# Fitting a nanobody to a DUF4280 domain-containing protein

How do you bind a surface where greasy and polar groups sit side by side? At this site on a DUF4280 domain-containing protein from Actinomycetes, strands and loops mix leucine and valine with threonine and glutamine. A binder must cover the hydrocarbon without leaving buried polar groups short of partners.

Target sequence: MSGNLLTTAATVTCPHGGQATALPAQTRALAVGAPIDTQADLYTVAGCTFAVGGKPQPCVTIRWTGPSARIRAGGSPVLLQSSTGQCLSAEGVPQGPPNVTSVQQRVVGE

Starting nanobody: EVQLVESGGGLVQPGGSLRLSCAASGRTSSIKAMAWYRQAPGKGRELVAGIFSNGITVYADSVKGRFTISRDNAKNTLYLQMNSLRPEDTAVYYCAAVMDVPDSSGNSTNRNRIYWGQGTLVTVSS

Backbone model:
């Protein structure tokens, strides 16, 4: 699947509107002035208010499962706007895919 | 903009401990995350540990259980407590801050920029 490369400048949310922030695993390869995100990046989600039966169960991290098949940066596959993943609770419970809501439009991969 | 100054590096024997500090100044209220990276000779810079503004911490697998990241918000200082040091931990350690880049009206754009310190050397050898 092709798509625009994710960088640290992209906006990513959980299914419940929480906002994700990436700490990039590599910082040498850039797209449009920002580090390219990879499967090795560490993501946290803030501001998720999801609850089950009144018990809070917010998304706190993202596990990316379908990175680029062809492009690597810093030894890890890069992430694309089309990449698959799961937002996870603190207990590791999958709570739905991340949503890429804004991404640079100049650099495309697959 | 933000300025980052690391300290606390040095020579230590295997099994020893060091505590790194990173003092942040400038637009520190816009920091979304801080982290420690390291770069060993001949290798790329790799993420060691991070702490997000919501308090969540993350660690590379190679340091889990040995390193603890923390931040003193009142002092705008990031710390890395490194215990049970090994020769493979030898590297220049860099402090990093992820900051939002506001638009001309001061509104968040959710565009992130990374600022770096100059690094502090940690050498683990007998």
């Amino acid at each position: 699947m092709s798509g625009n490369l994710l960088t640290t400048a992209a906006t990513v949310t959980c299914p419940h509107g929480g906002q994700a922030t990436a700490l990039p695993a590599q910082t040498r390869a850039l797209a449009v002035g920002a580090p390219i995100d990879t499967q090795a990046d560490l993501y946290t989600v803030a501001g998720c208010t999801f609850a089950v039966g009144g018990k809070p169960q917010p998304c706190v991290t993202i596990r990316w499962t379908g990175p680029s098949a062809r492009i690597r940066a810093g030894g890890s596959p890069v992430l694309l706007q089309s990449s698959t993943g799961q937002c996870l609770s603190a207990e590791g419970v999958p709570q739905g895919p991340p949503n890429v809501t804004s991404v640079q439009q100049r650099v495309v991969g697959e | 903009e933000v300025q980052l100054v690391e300290s606390g590096g040095g020579l230590v024997q295997p099994g020893g401990s060091l505590r790194l500090s990173c003092a942040a100044s400038g637009r520190t209220s816009s920091i979304k995350a801080m982290a420690w990276y390291r770069q060993a000779p001949g290798k790329g810079r790799e993420l060691v540990a991070g702490i997000f503004s919501n308090g969540i911490t993350v660690y590379a697998d190679s340091v889990k259980g040995r390193f603890t990241i923390s931040r003193d918000n009142a002092k705008n200082t990031l710390y890395l407590q490194m215990n049970s040091l090994r020769p493979e931990d030898t590297a220049v350690y860099y402090c990093a801050a992820v900051m939002d880049v506001p638009d001309s009206s001061g509104n968040s754009t959710n565009r992130n920029r990374i600022y770096w310190g100059q690094g502090t050397l940690v050498t683990v050898s007998s």

Nothing here is measured at the bench: every structure and outcome is a computed prediction. Numbering runs sequentially along each chain and follows no antibody scheme. Target residues are always marked as such, and all others belong to the binder. Each trial modifies the incumbent, the best design so far.

At the start, Ala33 and Ala35 in CDR1 and Phe52 in CDR2 gather around target Leu23, while framework Tyr37 hydrogen-bonds to the backbone of target Pro24.

## Phe52 to Lys, Ile114 to Tyr

Problem: How would Phe52 to Lys in CDR2, with Ile114 to Tyr in CDR3, change the interaction?

Solution: It is predicted to weaken. Phe52 had covered target Thr21, Leu23 and Thr44, and Ile114 target Thr8 and Pro24. The variant cannot be placed reliably. Burying a charge near leucine may be costly, but either substitution could be responsible.

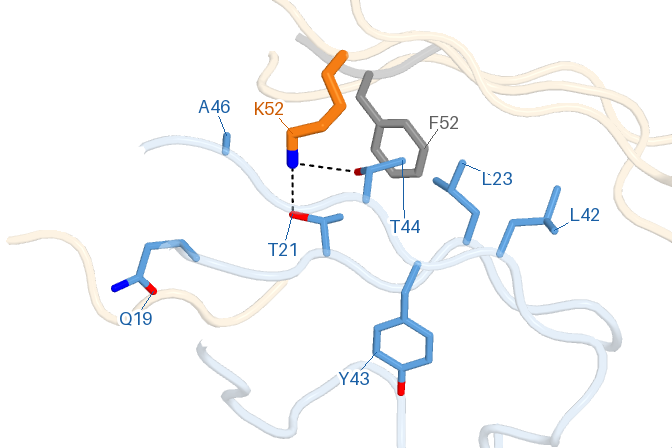
Phe52 to Lys, with the old side chain gray, the new one orange, and target residues including Thr21, Leu23 and Thr44 blue. Dashes in these pictures mark polar contacts in a single prediction; the description keeps to bonds found in a majority of the models.

## Phe52 to Ile

Problem: What would you expect from Phe52 to Ile alone?

Solution: Expect stronger binding, probably. The pose shifts, and isoleucine meets target Leu42 and Thr61 instead of the ring's former partners. Tyr37 replaces Ala33 and Ala35 against target Leu23, while the backbones of framework Gly42 and Arg45 gain hydrogen bonds to target Arg28 and Thr27, respectively. A smaller, branched hydrophobe may let the whole face settle better. This becomes the incumbent.

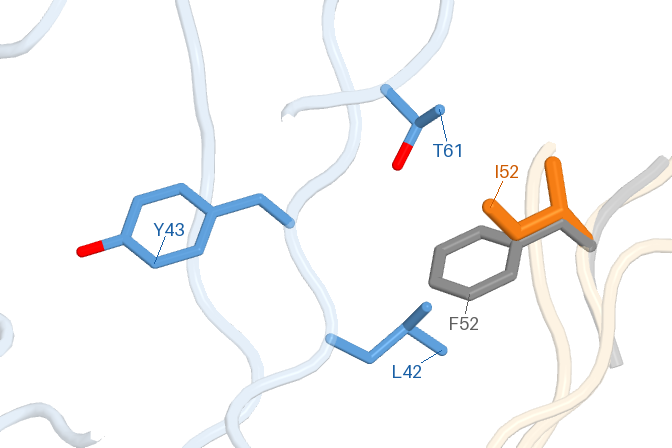
Phe52 to Ile near target Leu42, Tyr43 and Thr61, with the old binder laid onto the new pose.

## Gly50 to Ile

Problem: Is Gly50 to Ile, in CDR2, a gain or a loss for binding?

Solution: Seemingly a large loss, as modelled. Glycine only grazes target Leu42, and with isoleucine no dependable complex emerges. There may simply be no room for a bulky side chain. Gly50 stays.

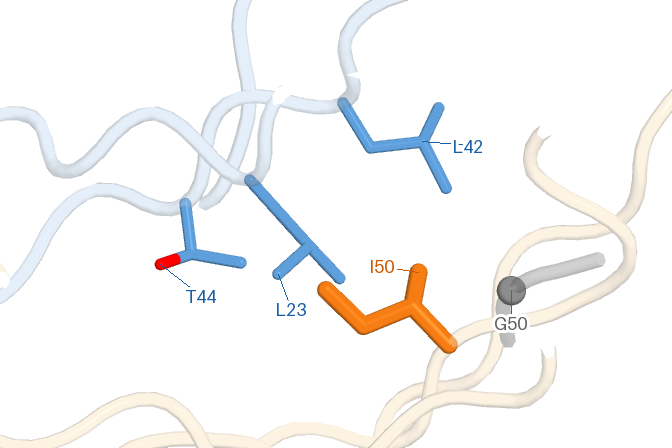
Gly50 to Ile beside target Leu23, Leu42 and Thr44.

## Ala35 to Met

Problem: How would Ala35 to Met, in CDR1, change the interaction?

Solution: It would weaken it greatly, by prediction. Methionine rests against target Leu23, which alanine only brushes. But the pose moves, separating Tyr37 from that leucine and Ile52 from target Thr61, and breaking the Gly42 bond to target Arg28. The longer chain appears to displace useful contacts, so Ala35 stays.

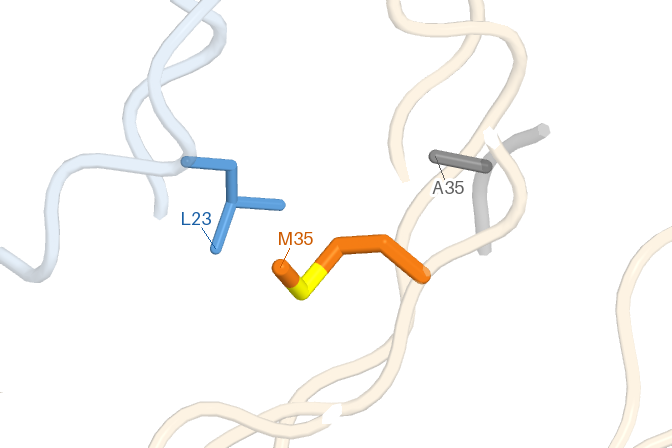
Ala35 to Met beside target Leu23.

## Lys32 to Leu, Ala35 to Val

Problem: What would you expect from Lys32 to Leu with Ala35 to Val, both in CDR1?

Solution: Expect roughly unchanged binding. Leucine keeps lysine's contact with target Ala46, valine skims target Leu23 and Leu42, and Tyr37 trades target Leu23 for Pro24. Modest growth at position 35 seems tolerable in this pairing. The incumbent stands.

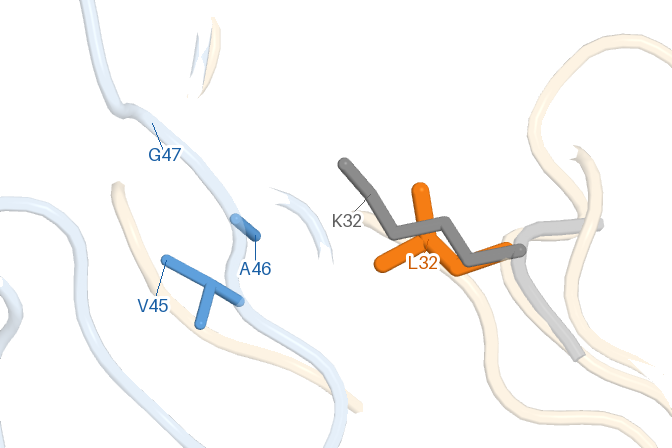
Lys32 to Leu near target Val45, Ala46 and Gly47.

## Ile52 to Tyr, Asn54 to Gly

Problem: Is Ile52 to Tyr with Asn54 to Gly, both in CDR2, a gain or a loss?

Solution: A predicted loss. Tyrosine retains target Leu42 and Thr61, adds target Tyr43 and Thr44, and hydrogen-bonds to target Thr61 and the backbone of target Tyr43. Glycine gives up asparagine's bond to the backbone of target Ala90. Further hydrogen bonds form elsewhere, but Arg45 loses its bond to target Thr27, Val58 leaves target Leu42, and Val98 leaves target Leu23. The new bonds apparently cannot repay those losses, and the incumbent stands.

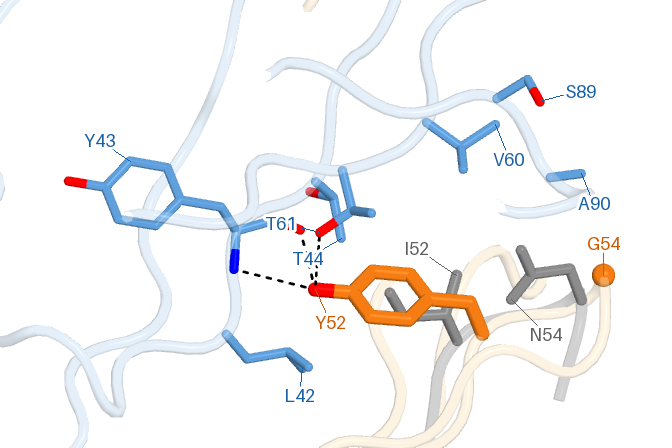
Ile52 to Tyr and Asn54 to Gly near target Leu42, Tyr43, Thr61 and Ala90.

## Ala33 to Tyr

Problem: How would Ala33 to Tyr, in CDR1, change the interaction?

Solution: It would weaken it sharply in the model. Alanine sits just within reach of target Leu42 and Thr44, and the variant finds no convincing fit. The ring probably crowds this spot, so Ala33 stays.

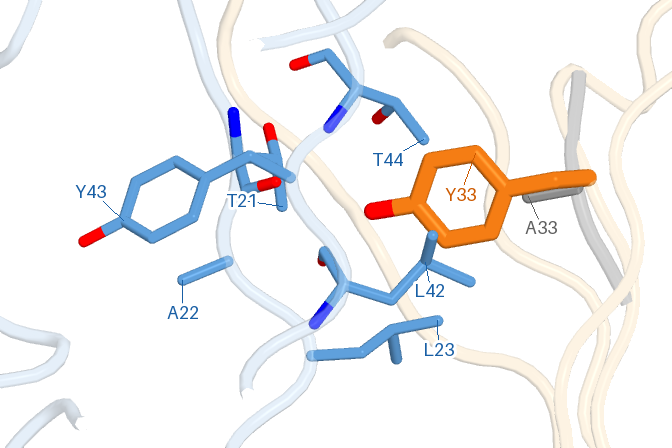
Ala33 to Tyr, laid onto the earlier pose, near target Leu23, Leu42 and Thr44.

## Gly50 to Met, Asn110 to Gln

Problem: What would you expect from Gly50 to Met in CDR2 with Asn110 to Gln in CDR3?

Solution: Expect much weaker binding, likely. In the incumbent, Gly50 is near target Leu42 and Asn110 lies against target Gln19. The variant's placement is uncertain. Crowding at position 50 would fit the isoleucine result, though glutamine may contribute. Neither is kept.

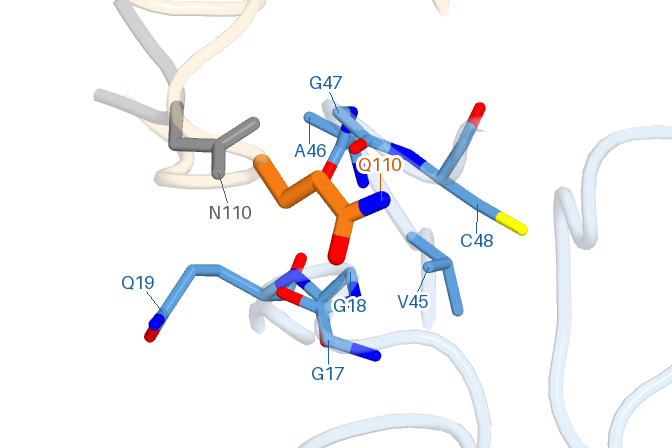
Asn110 to Gln, laid onto the earlier pose, near target Gln19, Ala46 and Gly47.

## Ala35 to Asp, Asp100 to Glu

Problem: Would you call Ala35 to Asp in CDR1, with Asp100 to Glu in CDR3, a gain or a loss?

Solution: Seemingly a heavy loss in predicted binding. The original residues lightly touch target Leu23 and Ala46, respectively, and no trustworthy arrangement results for the variant. A carboxylate stripped of water beside leucine is a plausible but unisolated cause. The incumbent stands.

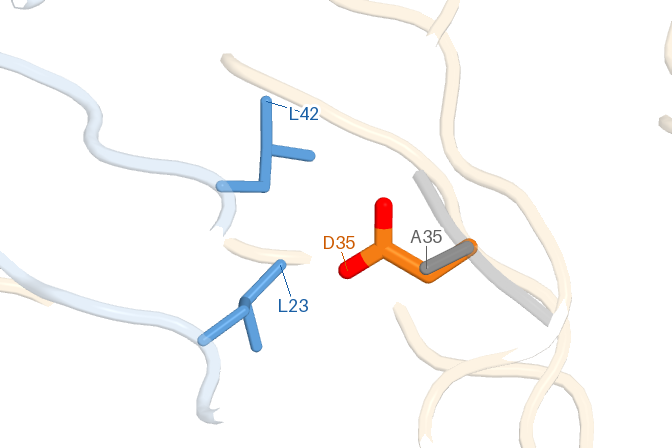
Ala35 to Asp, laid onto the earlier pose, near target Leu23 and Leu42.

## Met34 to Glu, Ile51 to Tyr

Problem: How would Met34 to Glu in CDR1, with Ile51 to Tyr in CDR2, change the interaction?

Solution: It is predicted to weaken. Both positions have only marginal contact before and after, yet Tyr37 leaves target Leu23 and Asn54 loses its bond to target Ala90. These positions usually face a nanobody's core, so the effect may be indirect. Neither substitution is kept.

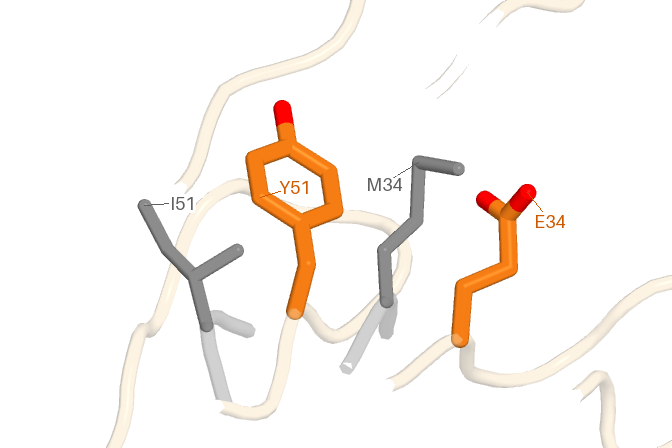
Met34 to Glu and Ile51 to Tyr, with no target residue close enough to draw.

## Lys32 to Thr, Ser108 to Leu

Problem: What would you expect from Lys32 to Thr in CDR1 with Ser108 to Leu in CDR3?

Solution: Expect stronger binding, probably. Threonine has less contact with target Ala46 than lysine did, while leucine reaches target Gln19 where serine had no lasting partner. Ala33, Tyr37 and Val98 settle against target Thr44, Pro24 and Thr21, respectively. In exchange, Ile52 leaves target Thr61, Asn110 leaves target Gln19, and Asn54 loses its hydrogen bond. The credit cannot be divided, and both substitutions enter the incumbent.

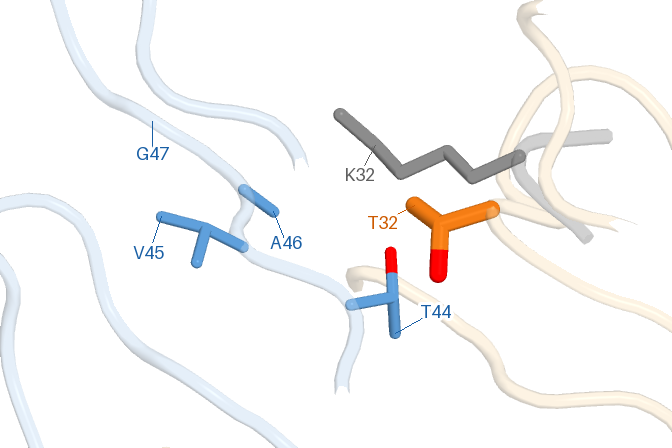
Lys32 to Thr near target Thr44, Val45 and Ala46.

## Asn110 to Leu

Problem: Is Asn110 to Leu, in CDR3, a gain or a loss?

Solution: Seemingly a loss, as computed. Asparagine skims target Thr8, Ala9 and Thr21, whereas leucine makes no persistent contact. Such faint contacts do little to explain the result. Asn110 stays.

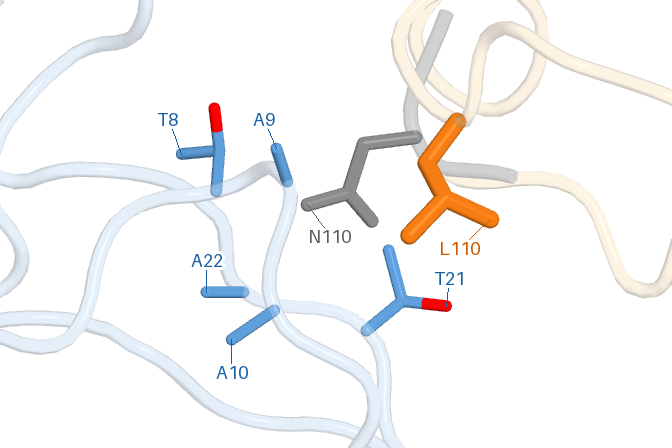
Asn110 to Leu near target Thr8, Ala9 and Thr21.

## Ile114 to Gln

Problem: How would Ile114 to Gln, in CDR3, change the interaction?

Solution: It would weaken it, by prediction. Isoleucine presses against target Leu23, which glutamine hardly reaches. Although Ile52 gains target Thr44, framework hydrogen bonds to target Thr27 and Arg28 are lost. An amide is probably a poorer partner for leucine, and Ile114 stays.

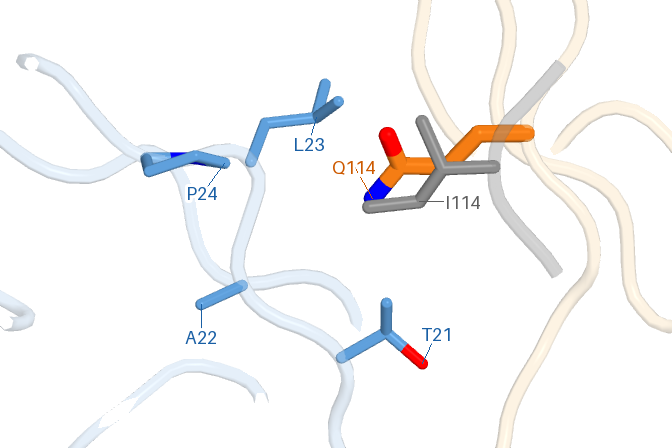
Ile114 to Gln near target Ala22, Leu23 and Pro24.

## Ala33 to Leu, Ile52 to Leu

Problem: What would you expect from Ala33 to Leu in CDR1 with Ile52 to Leu in CDR2?

Solution: Expect far weaker binding, likely. Position 33 adds target Leu23 and Leu42 to its contact with target Thr44, and position 52 adds target Thr44 while keeping target Leu42. Only the Asp100 contact with target Ala46 disappears, which hardly explains the drop. Crowding at position 33 would agree with the tyrosine result there. The incumbent stands.

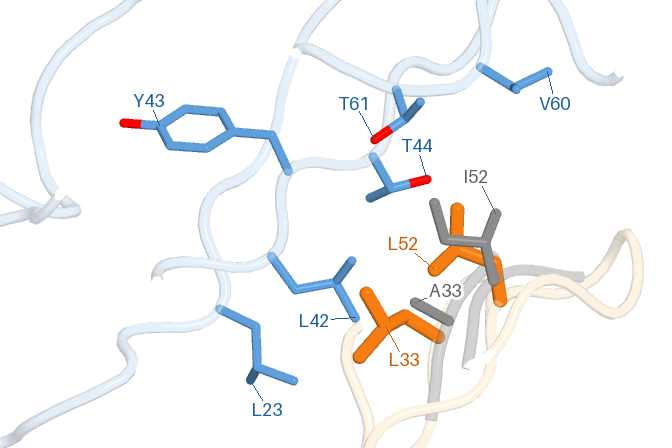
Ile52 to Leu and Ala33 to Leu near target Leu23, Leu42 and Thr44.

## Asn54 to Gly, Asn112 to Gln

Problem: In your view, is Asn54 to Gly in CDR2, with Asn112 to Gln in CDR3, a gain or a loss?

Solution: Seemingly a gain, as modelled. Asn112 had no stable partner, but glutamine, a methylene longer, hydrogen-bonds to target Thr21 and the backbones of target Gln19 and Thr44, and lies against target Ala46. Glycine largely releases target Ala90, which Ile56 takes up. Thr32 gains a hydrogen bond to target Thr44, which Ile52 now also touches. The amide's reach is an attractive explanation, but neither substitution is tested alone. Both enter the incumbent.

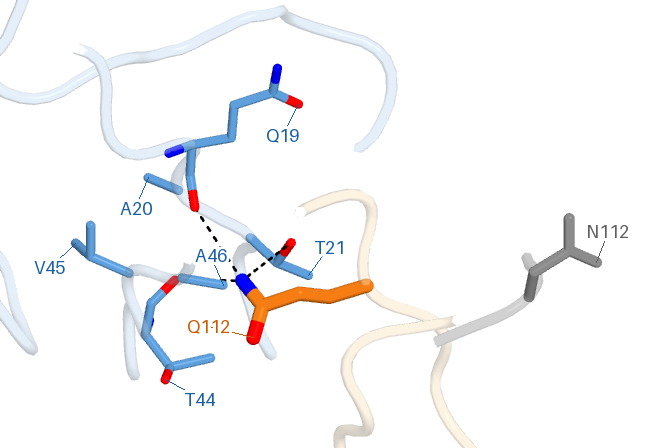
Asn112 to Gln near target Gln19, Thr21 and Thr44, with the old binder laid onto the new pose.

## Ala33 to Leu, Ala35 to Lys

Problem: How would Ala33 to Leu with Ala35 to Lys, both in CDR1, change the interaction?

Solution: It is predicted to weaken severely. The alanines sit by target Thr44 and Leu23, respectively, and the variant has no reliable binding position. Added bulk, buried charge or both may be responsible. Neither substitution is kept.

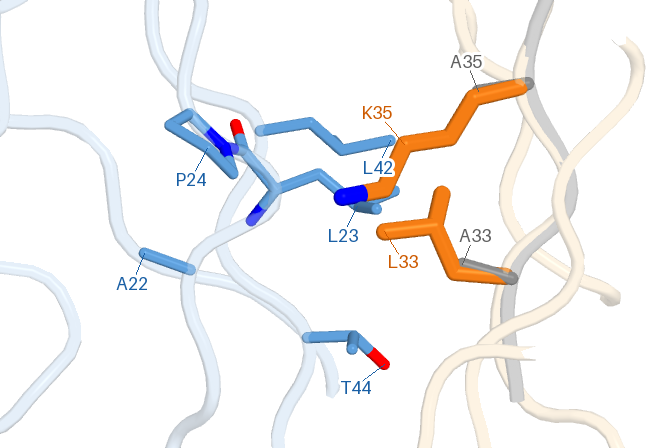
Ala33 to Leu and Ala35 to Lys, laid onto the earlier pose, near target Leu23, Leu42 and Thr44.

## Ile51 to Leu, Arg111 to Gln

Problem: What would you expect from Ile51 to Leu in CDR2 with Arg111 to Gln in CDR3?

Solution: Expect weaker binding, likely. Old and new residues alike only brush target Leu42 and Gln19, respectively. Yet Thr32 loses its bond to target Thr44 and Ile52 leaves target Val60, suggesting an indirect effect on loop shape. The incumbent stands.

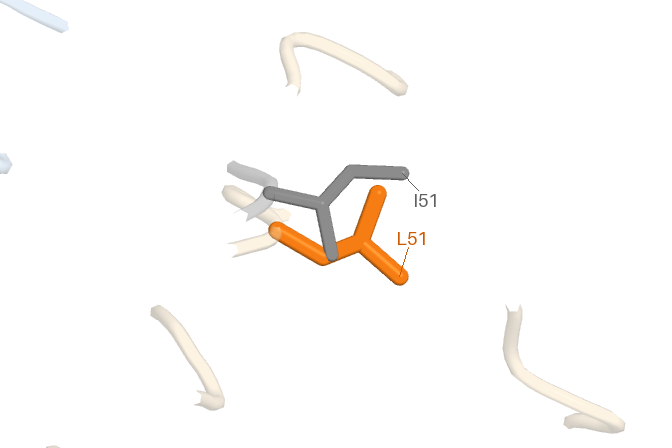
Ile51 to Leu, with no target residue close enough to draw.

## What this target wants

The best design carries Phe52 to Ile, Lys32 to Thr, Ser108 to Leu, Asn54 to Gly and Asn112 to Gln. It is predicted to be far better than the start, with a confidently modelled interface.

Final sequence: EVQLVESGGGLVQPGGSLRLSCAASGRTSSITAMAWYRQAPGKGRELVAGIISGGITVYADSVKGRFTISRDNAKNTLYLQMNSLRPEDTAVYYCAAVMDVPDSSGNLTNRQRIYWGQGTLVTVSS

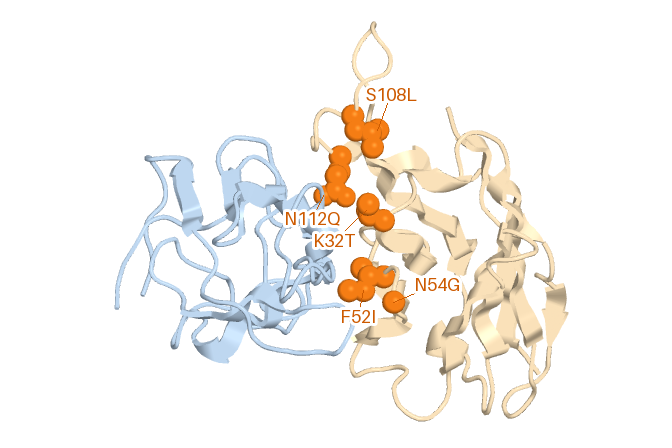
The whole final complex, with the target pale blue, the binder pale orange, and side chains that differ from the start as orange spheres.

The predictions favor moderate, branched hydrophobes over the strands: Ile52 and Val58 at target Leu42, and Val98 and Ile114 at target Leu23. They also favor neutral polar partners for the threonines, with Thr32 at target Thr44 and Gln112 at target Thr21, although each arrived with a companion substitution. Of those companions, neither Leu108 nor Gly54 is a main contact in the final complex.

Around this centre, Asn110 covers target Gln19, Ala46 and Gly47, and Ile56 meets target Ala90. The framework holds the target loop from Pro24 to Arg28 through Tyr37 and the backbones of Gly42, Arg45 and Leu47.

Finally, the predictions favor keeping positions 33, 35 and 50 small and uncharged. They disfavor glutamine at 114 and leucine at 110, and suggest caution at 34 and 51. Extra contact at one position is worth having only if the rest of the interface can accommodate it.